Biochemist: How does a nanobody grip a surface where apolar side chains sit among charged ones that prefer to stay wet? That is the problem posed by UPF0235 protein DX908_06350, from Alphaproteobacteria.

The target sequence is: MSENAPTLLLRVTPGAASAGLAGIWESPEGERRLIVRVTAAPEKGKANKAVVTLIAKELGVAKSSVSVVSGETDRNKVLRIDAEGAGDAIARLMAEAAAR

The starting nanobody, numbered sequentially along its chain, is: QVQLVESGGGMVQPGGSLRLSCAASGFTFSDYPMSWVRRAPGKGPEWVSYILTKGNSTLYADSVKGRFTISRDNAKNTLYLQMNSLKPEDTALYYCARIDVREGFSEYWGQGTQVTVSS

Predicted starting complex, target first:
Amino acid sequence: MSENAPTLLLRVTPGAASAGLAGIWESPEGERRLIVRVTAAPEKGKANKAVVTLIAKELGVAKSSVSVVSGETDRNKVLRIDAEGAGDAIARLMAEAAAR
Amino acid sequence: QVQLVESGGGMVQPGGSLRLSCAASGFTFSDYPMSWVRRAPGKGPEWVSYILTKGNSTLYADSVKGRFTISRDNAKNTLYLQMNSLKPEDTALYYCARIDVREGFSEYWGQGTQVTVSS
Repeated sequence: MSENAPTLLLRVTPGAASAGLAGIWESPEGERRLIVRVTAAPEKGKANKAVVTLIAKELGVAKSSVSVVSGETDRNKVLRIDAEGAGDAIARLMAEAAAR
Repeated sequence: QVQLVESGGGMVQPGGSLRLSCAASGFTFSDYPMSWVRRAPGKGPEWVSYILTKGNSTLYADSVKGRFTISRDNAKNTLYLQMNSLKPEDTALYYCARIDVREGFSEYWGQGTQVTVSS
């Protein structure tokens, strides 16, 4: 994987009633995160696996190109997307989430 | 140093047209998705449109769909917004924005160009 591959910042809600994307969360400092709900329990590995699967599907990339590089035990996660066209896919996804 | 310089704004009557340009320098323009954002008086920023790196995929806000066309010329490092059938509610400061996803999602905005639609 390229160390310079694009990243996607998430705010994850485990144990939600339904899985999916739920807009953009913005911190007081202006950091923007994609809000992700997963039905998997908040146990570490289960939520992360569900998040990776959901994001790969939403971006249209292979699951193997998606990795958690920060926040493995935190609701605030950073994913790296090492796939051709990942930058455009992330930008499209964030713009669609912000438009809601 | 990253620079985005918007131009092409001005005053126009309702129903008129304007073409905005954004000259980019200080980065590899073709590597970045781009967008137009506007700020009407007394309001927060509104995304108008964006365009992916190759220029073959675009999205528009519903308020401008069918009237505005975003395009880019990667050889000239220039982003465009063709605005047709302008309405008074299109009055705003229009910004060119570079979308960066390498360290999370962020936008770098230019200085803006004023568009005023008035009788």

Structural biologist: Every structure and binding effect we discuss is inferred by computation, not observed. The starting design, our first baseline, has no reliable predicted placement on the target.

Biochemist: Judge the first step, tyrosine 50 to valine in CDR2: does binding drop?

Structural biologist: No, predicted binding climbs sharply, and this becomes the baseline. The nanobody now settles into a definite position, with Val50 grazing Ala95 on a target helix. Tyrosine's ring probably leaves that helix too little room.

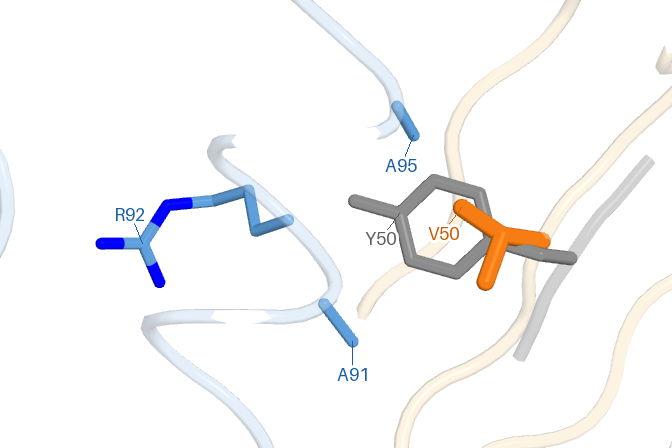
Tyrosine 50 to valine beside target Ala91, Arg92 and Ala95, with the old side chain gray, the new one orange and target residues blue. The close-ups each come from a single predicted structure, whose polar contacts are dashed; a bond that most other predictions lack is treated as absent in the text.

Biochemist: Would you expect proline 33 to alanine, in CDR1, to loosen the hold?

Structural biologist: No, the predicted hold is about the same, so proline stays. It rests against target Ala91, whereas alanine only brushes Asp88 and Ala91. That closer fit seems to matter little.

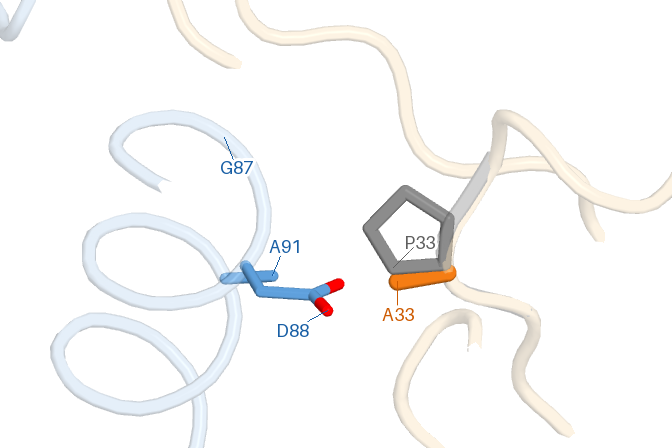
Proline 33 to alanine, with target Gly87, Asp88 and Ala91.

Biochemist: Sort phenylalanine 105 to leucine, in CDR3: stronger binder, weaker binder or no change?

Structural biologist: No real change is predicted, and phenylalanine stays. Its ring lies against target Arg32 and Met94. Leucine keeps only the Met94 contact, suggesting that hydrophobic packing there suffices.

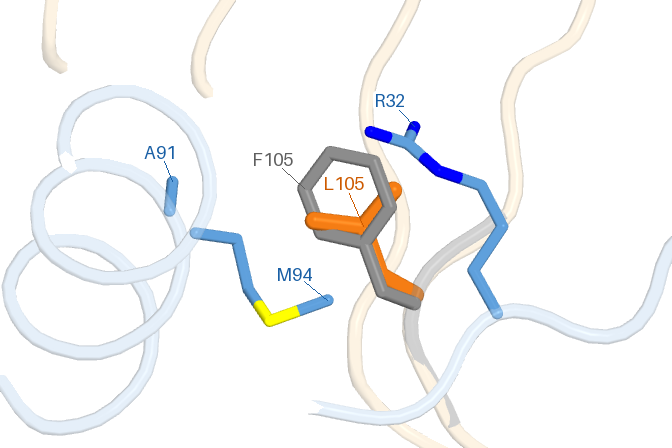
Phenylalanine 105 to leucine, with target Arg32, Ala91 and Met94.

Biochemist: Does leucine 52 to tyrosine, in CDR2, outperform the baseline?

Structural biologist: No, it is predicted to underperform badly. Leucine leans on target Asp88. Tyrosine also reaches Ala91 and Arg92, but binder Leu59 loses its contact with Arg92. The larger side chain may fit awkwardly despite touching more.

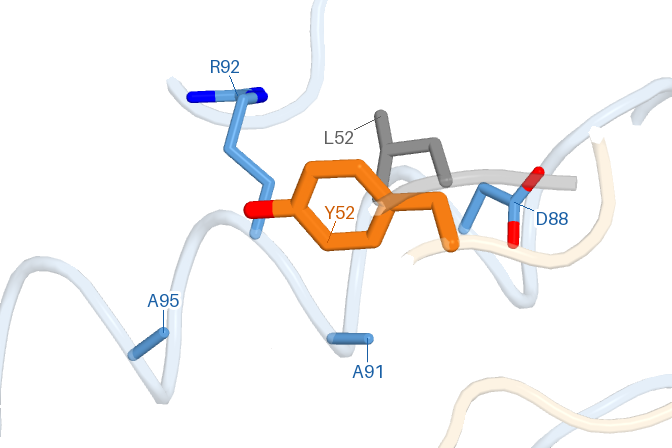
Leucine 52 to tyrosine, with target Asp88, Ala91, Arg92 and Ala95.

Biochemist: True or false: leucine 52 to phenylalanine strengthens binding.

Structural biologist: False; predicted binding is essentially unchanged, and leucine stays. The ring meets the same target residues as tyrosine, and the backbone of binder Lys54 gains a hydrogen bond to Asp88. Meanwhile binder Leu59 parts from target Arg92 and Glu96, and binder Ile99 from Ala91, so gains and losses may cancel. This suggests that tyrosine's trouble involves its hydroxyl more than its ring.

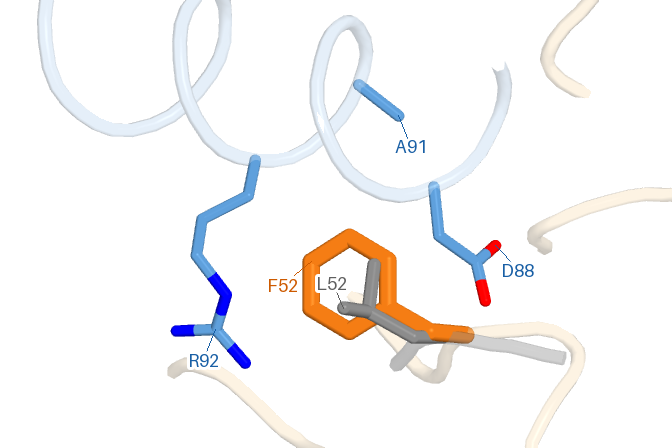
Leucine 52 to phenylalanine, with target Asp88, Ala91 and Arg92.

Biochemist: Judge valine 101 to asparagine, in CDR3: does binding drop?

Structural biologist: Yes, predicted binding drops. Valine nestles against target Pro6, Gly87 and Ile90, with a backbone-to-backbone hydrogen bond to Thr7. Asparagine keeps that bond and Ile90, and hydrogen-bonds to Gly87's backbone. However, it loses Pro6, and binder Phe105 loses target Arg32. The new bond apparently fails to repay the disturbance.

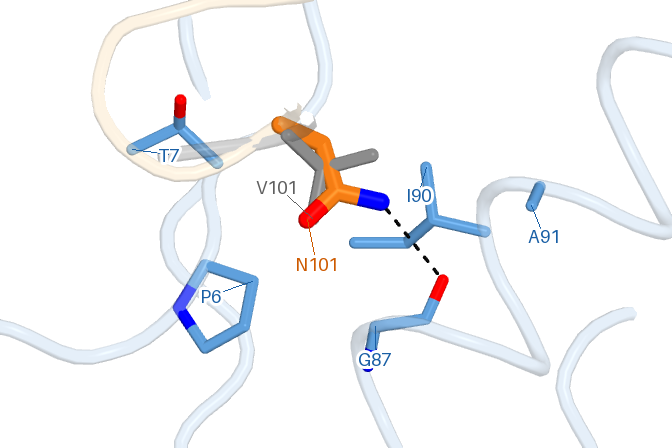
Valine 101 to asparagine, with target Pro6, Thr7, Gly87, Ile90 and Ala91.

Biochemist: Would you expect phenylalanine 105 to glutamate to loosen the hold?

Structural biologist: Yes, the modelled hold loosens greatly, and no dependable binding arrangement remains. Target Arg32 might seem a natural partner, but putting a charge where the ring covers Met94 is probably too costly.

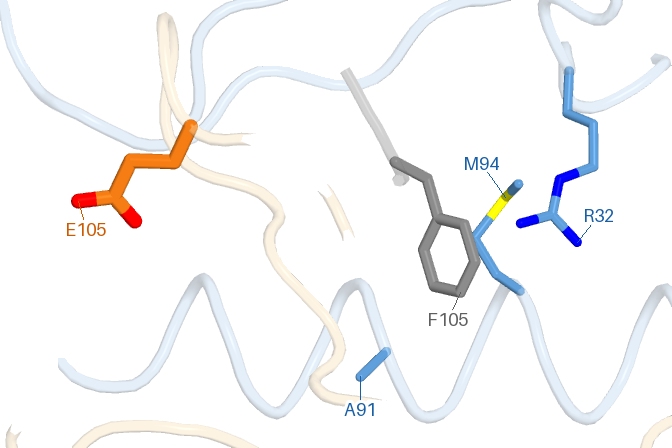
Phenylalanine 105 to glutamate, laid onto the earlier design's pose, with target Arg32, Ala91 and Met94.

Biochemist: Which bin takes phenylalanine 105 to tyrosine: stronger, weaker or no change?

Structural biologist: Stronger, by prediction, and the replacement joins the baseline. Both rings lie against target Arg32 and Met94, so the contacts don't explain the gain. A hydroxyl may simply suit these partly polar surroundings.

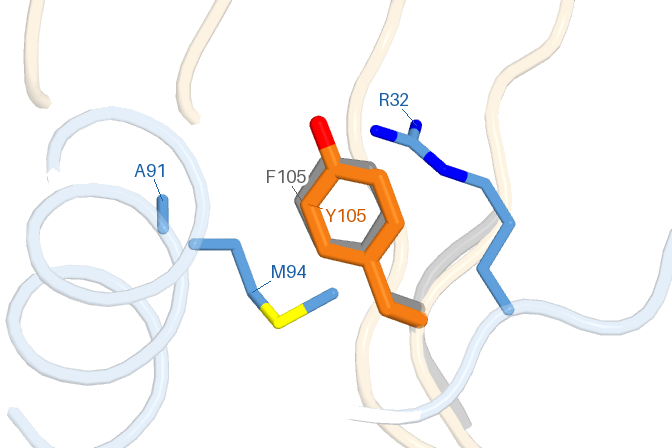
Phenylalanine 105 to tyrosine, with target Arg32, Ala91 and Met94.

Biochemist: Does glutamate 107 to glutamine, in CDR3, outperform that baseline?

Structural biologist: No, it is predicted to underperform. Glutamate forms a salt bridge with target Arg32, while glutamine, similar in size but neutral, makes no lasting contact. That points to the charge as the useful feature.

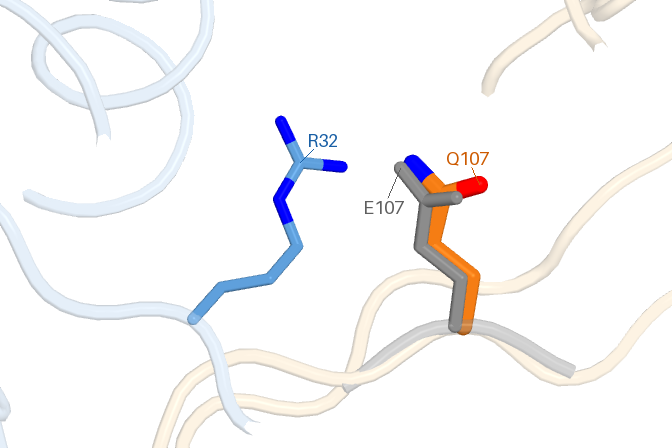
Glutamate 107 to glutamine, with target Arg32.

Biochemist: True or false: leucine 52 to asparagine strengthens binding.

Structural biologist: False; computed binding holds about steady, so leucine remains. Asparagine likewise sits against target Asp88, and the backbone of binder Thr58 gains a hydrogen bond to target Arg92, without evident benefit.

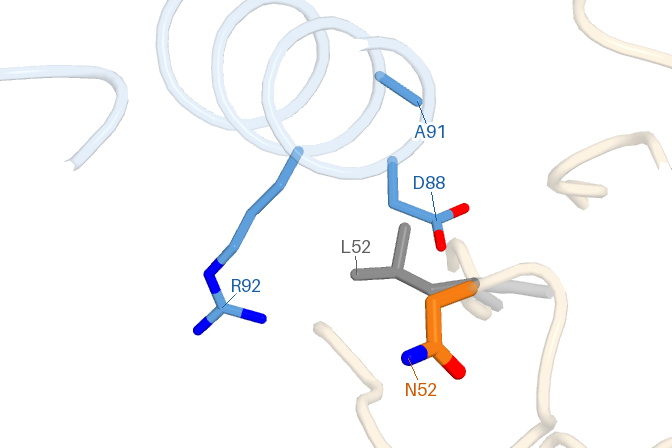
Leucine 52 to asparagine, with target Asp88, Ala91 and Arg92.

Biochemist: Judge arginine 102 to asparagine, in CDR3: does binding drop at this step?

Structural biologist: No, it is predicted to hold steady, and the baseline stands. Either residue only skims the target loop from Asn4 to Thr7, so there is probably little to lose.

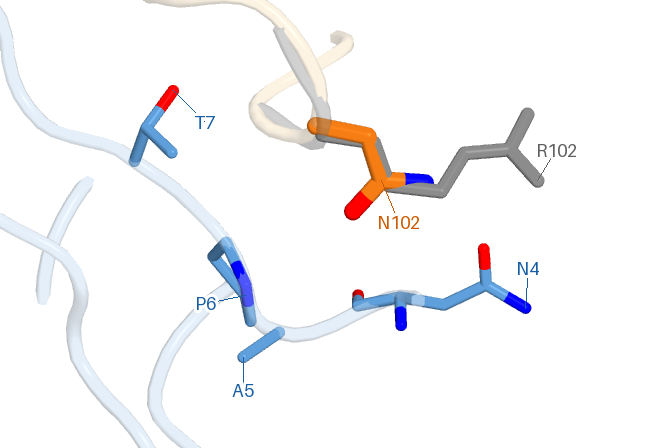
Arginine 102 to asparagine, with target Asn4, Ala5, Pro6 and Thr7.

Biochemist: Would you expect glutamate 107 to aspartate to loosen the hold?

Structural biologist: Yes, the predicted hold loosens severely, and the nanobody can no longer be placed with confidence. Aspartate keeps the charge but is one carbon shorter, perhaps too short to bridge to target Arg32. Why it costs more than glutamine is unexplained.

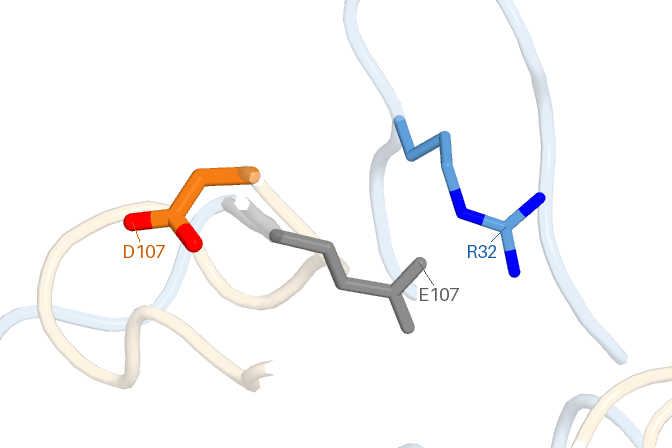
Glutamate 107 to aspartate, with target Arg32.

Biochemist: Sort valine 101 to threonine: stronger, weaker or no change?

Structural biologist: A stronger predicted binder, and the new baseline. Threonine retains the backbone bond to target Thr7 and the packing against Gly87 and Ile90, though not Pro6, so losing Pro6 alone cannot explain asparagine's result. Unlike asparagine, threonine adds polarity while preserving valine's branched shape, which may suit this spot.

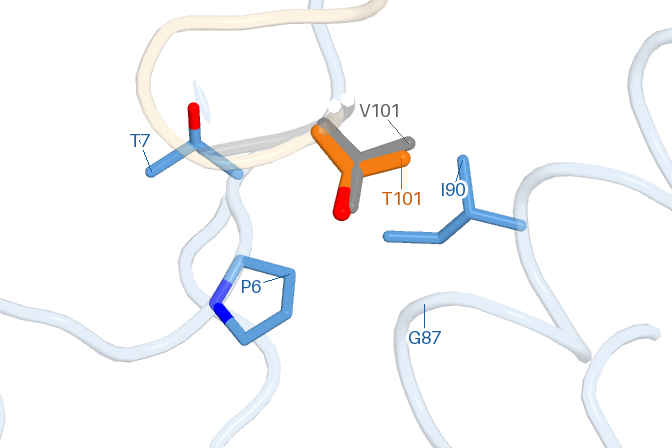
Valine 101 to threonine, with target Pro6, Thr7, Gly87 and Ile90.

Biochemist: Does leucine 52 to lysine outperform the baseline?

Structural biologist: No, it falls far short in the predictions, with no trustworthy placement. Leucine's neighbor, target Asp88, offers an opposite charge, but target Arg92 is also close. Repulsion or the cost of burying lysine could be responsible.

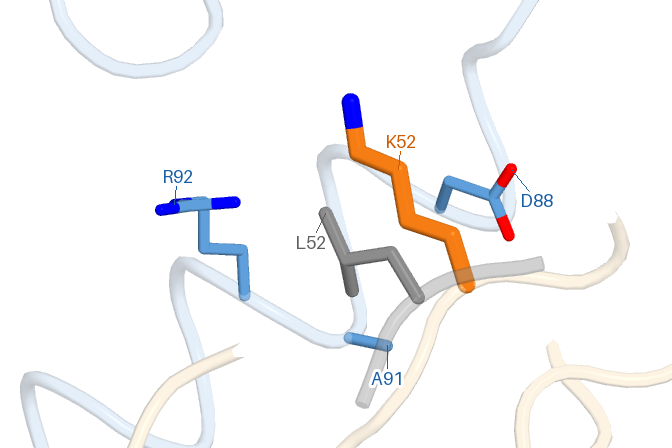
Leucine 52 to lysine, with target Asp88, Ala91 and Arg92.

Biochemist: True or false: arginine 102 to threonine strengthens binding.

Structural biologist: False; expected binding is much the same, and arginine stays. Its light touch along the target loop narrows to Ala5 and Thr7 with threonine, again suggesting a peripheral position.

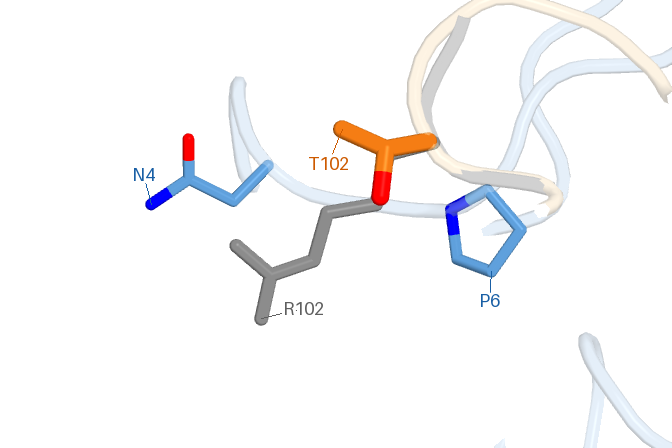
Arginine 102 to threonine, with target Asn4 and Pro6.

Biochemist: Judge glutamate 103 to leucine, in CDR3: does binding drop?

Structural biologist: Yes, predicted binding drops, so glutamate stays. Both residues merely graze target Thr7, and the contacts give no explanation. Leaving a hydrophobic side chain facing water is one possible cost.

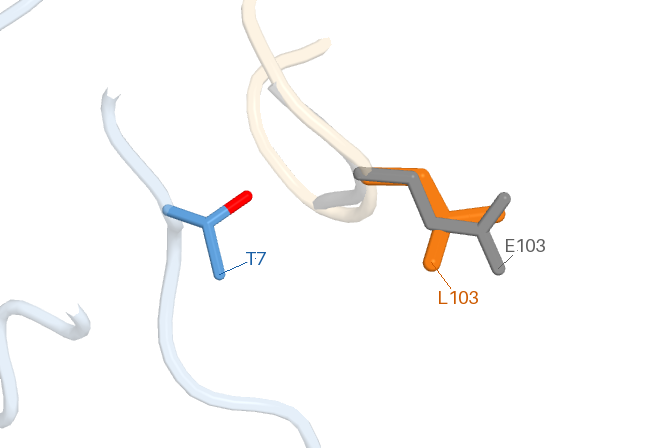
Glutamate 103 to leucine, with target Thr7.

Biochemist: Which design comes out best overall?

Structural biologist: The one combining tyrosine 50 to valine, phenylalanine 105 to tyrosine and valine 101 to threonine. It has a confidently modelled interface and is predicted to bind far better than the start.

Its sequence is: QVQLVESGGGMVQPGGSLRLSCAASGFTFSDYPMSWVRRAPGKGPEWVSVILTKGNSTLYADSVKGRFTISRDNAKNTLYLQMNSLKPEDTALYYCARIDTREGYSEYWGQGTQVTVSS

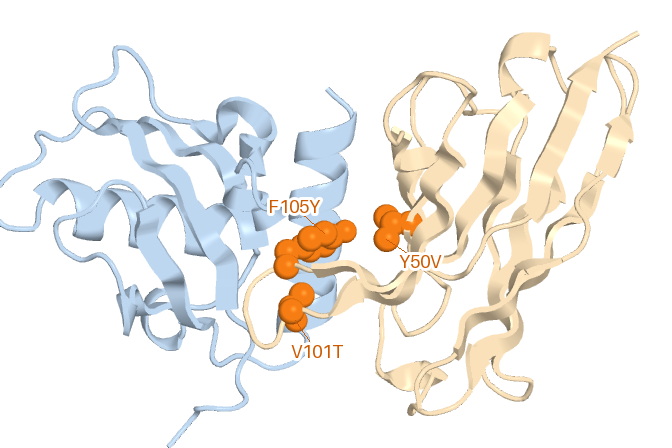
The whole final complex, with the target pale blue, the binder pale orange and side chains that differ from the start as orange spheres.

Biochemist: So what does this target want from a binder?

Structural biologist: The predictions favor a largely apolar face against its helix. Binder Pro33 and Ile99 cover target Ala91, Val50 and framework Trp47 meet Ala95, and Leu59 lies along Arg92 and Glu96. Hydrogen bonds complement this, from binder Thr53 to target Asp88 and from the backbones of binder Thr101 and Gly104 to target Thr7.

In the nanobody, they favor a compact side chain at 50 and a small branched one at 101, preferably threonine. Position 105 needs a group that can cover target Met94, with tyrosine the best tried, and 107 needs glutamate's charge and reach toward target Arg32. Positions 33 and 102 tolerate the replacements tried, and 52 accepts leucine, phenylalanine or asparagine. The predictions argue against tyrosine at 50, tyrosine or lysine at 52, asparagine at 101, leucine at 103, glutamate at 105, and either shortening or neutralizing Glu107.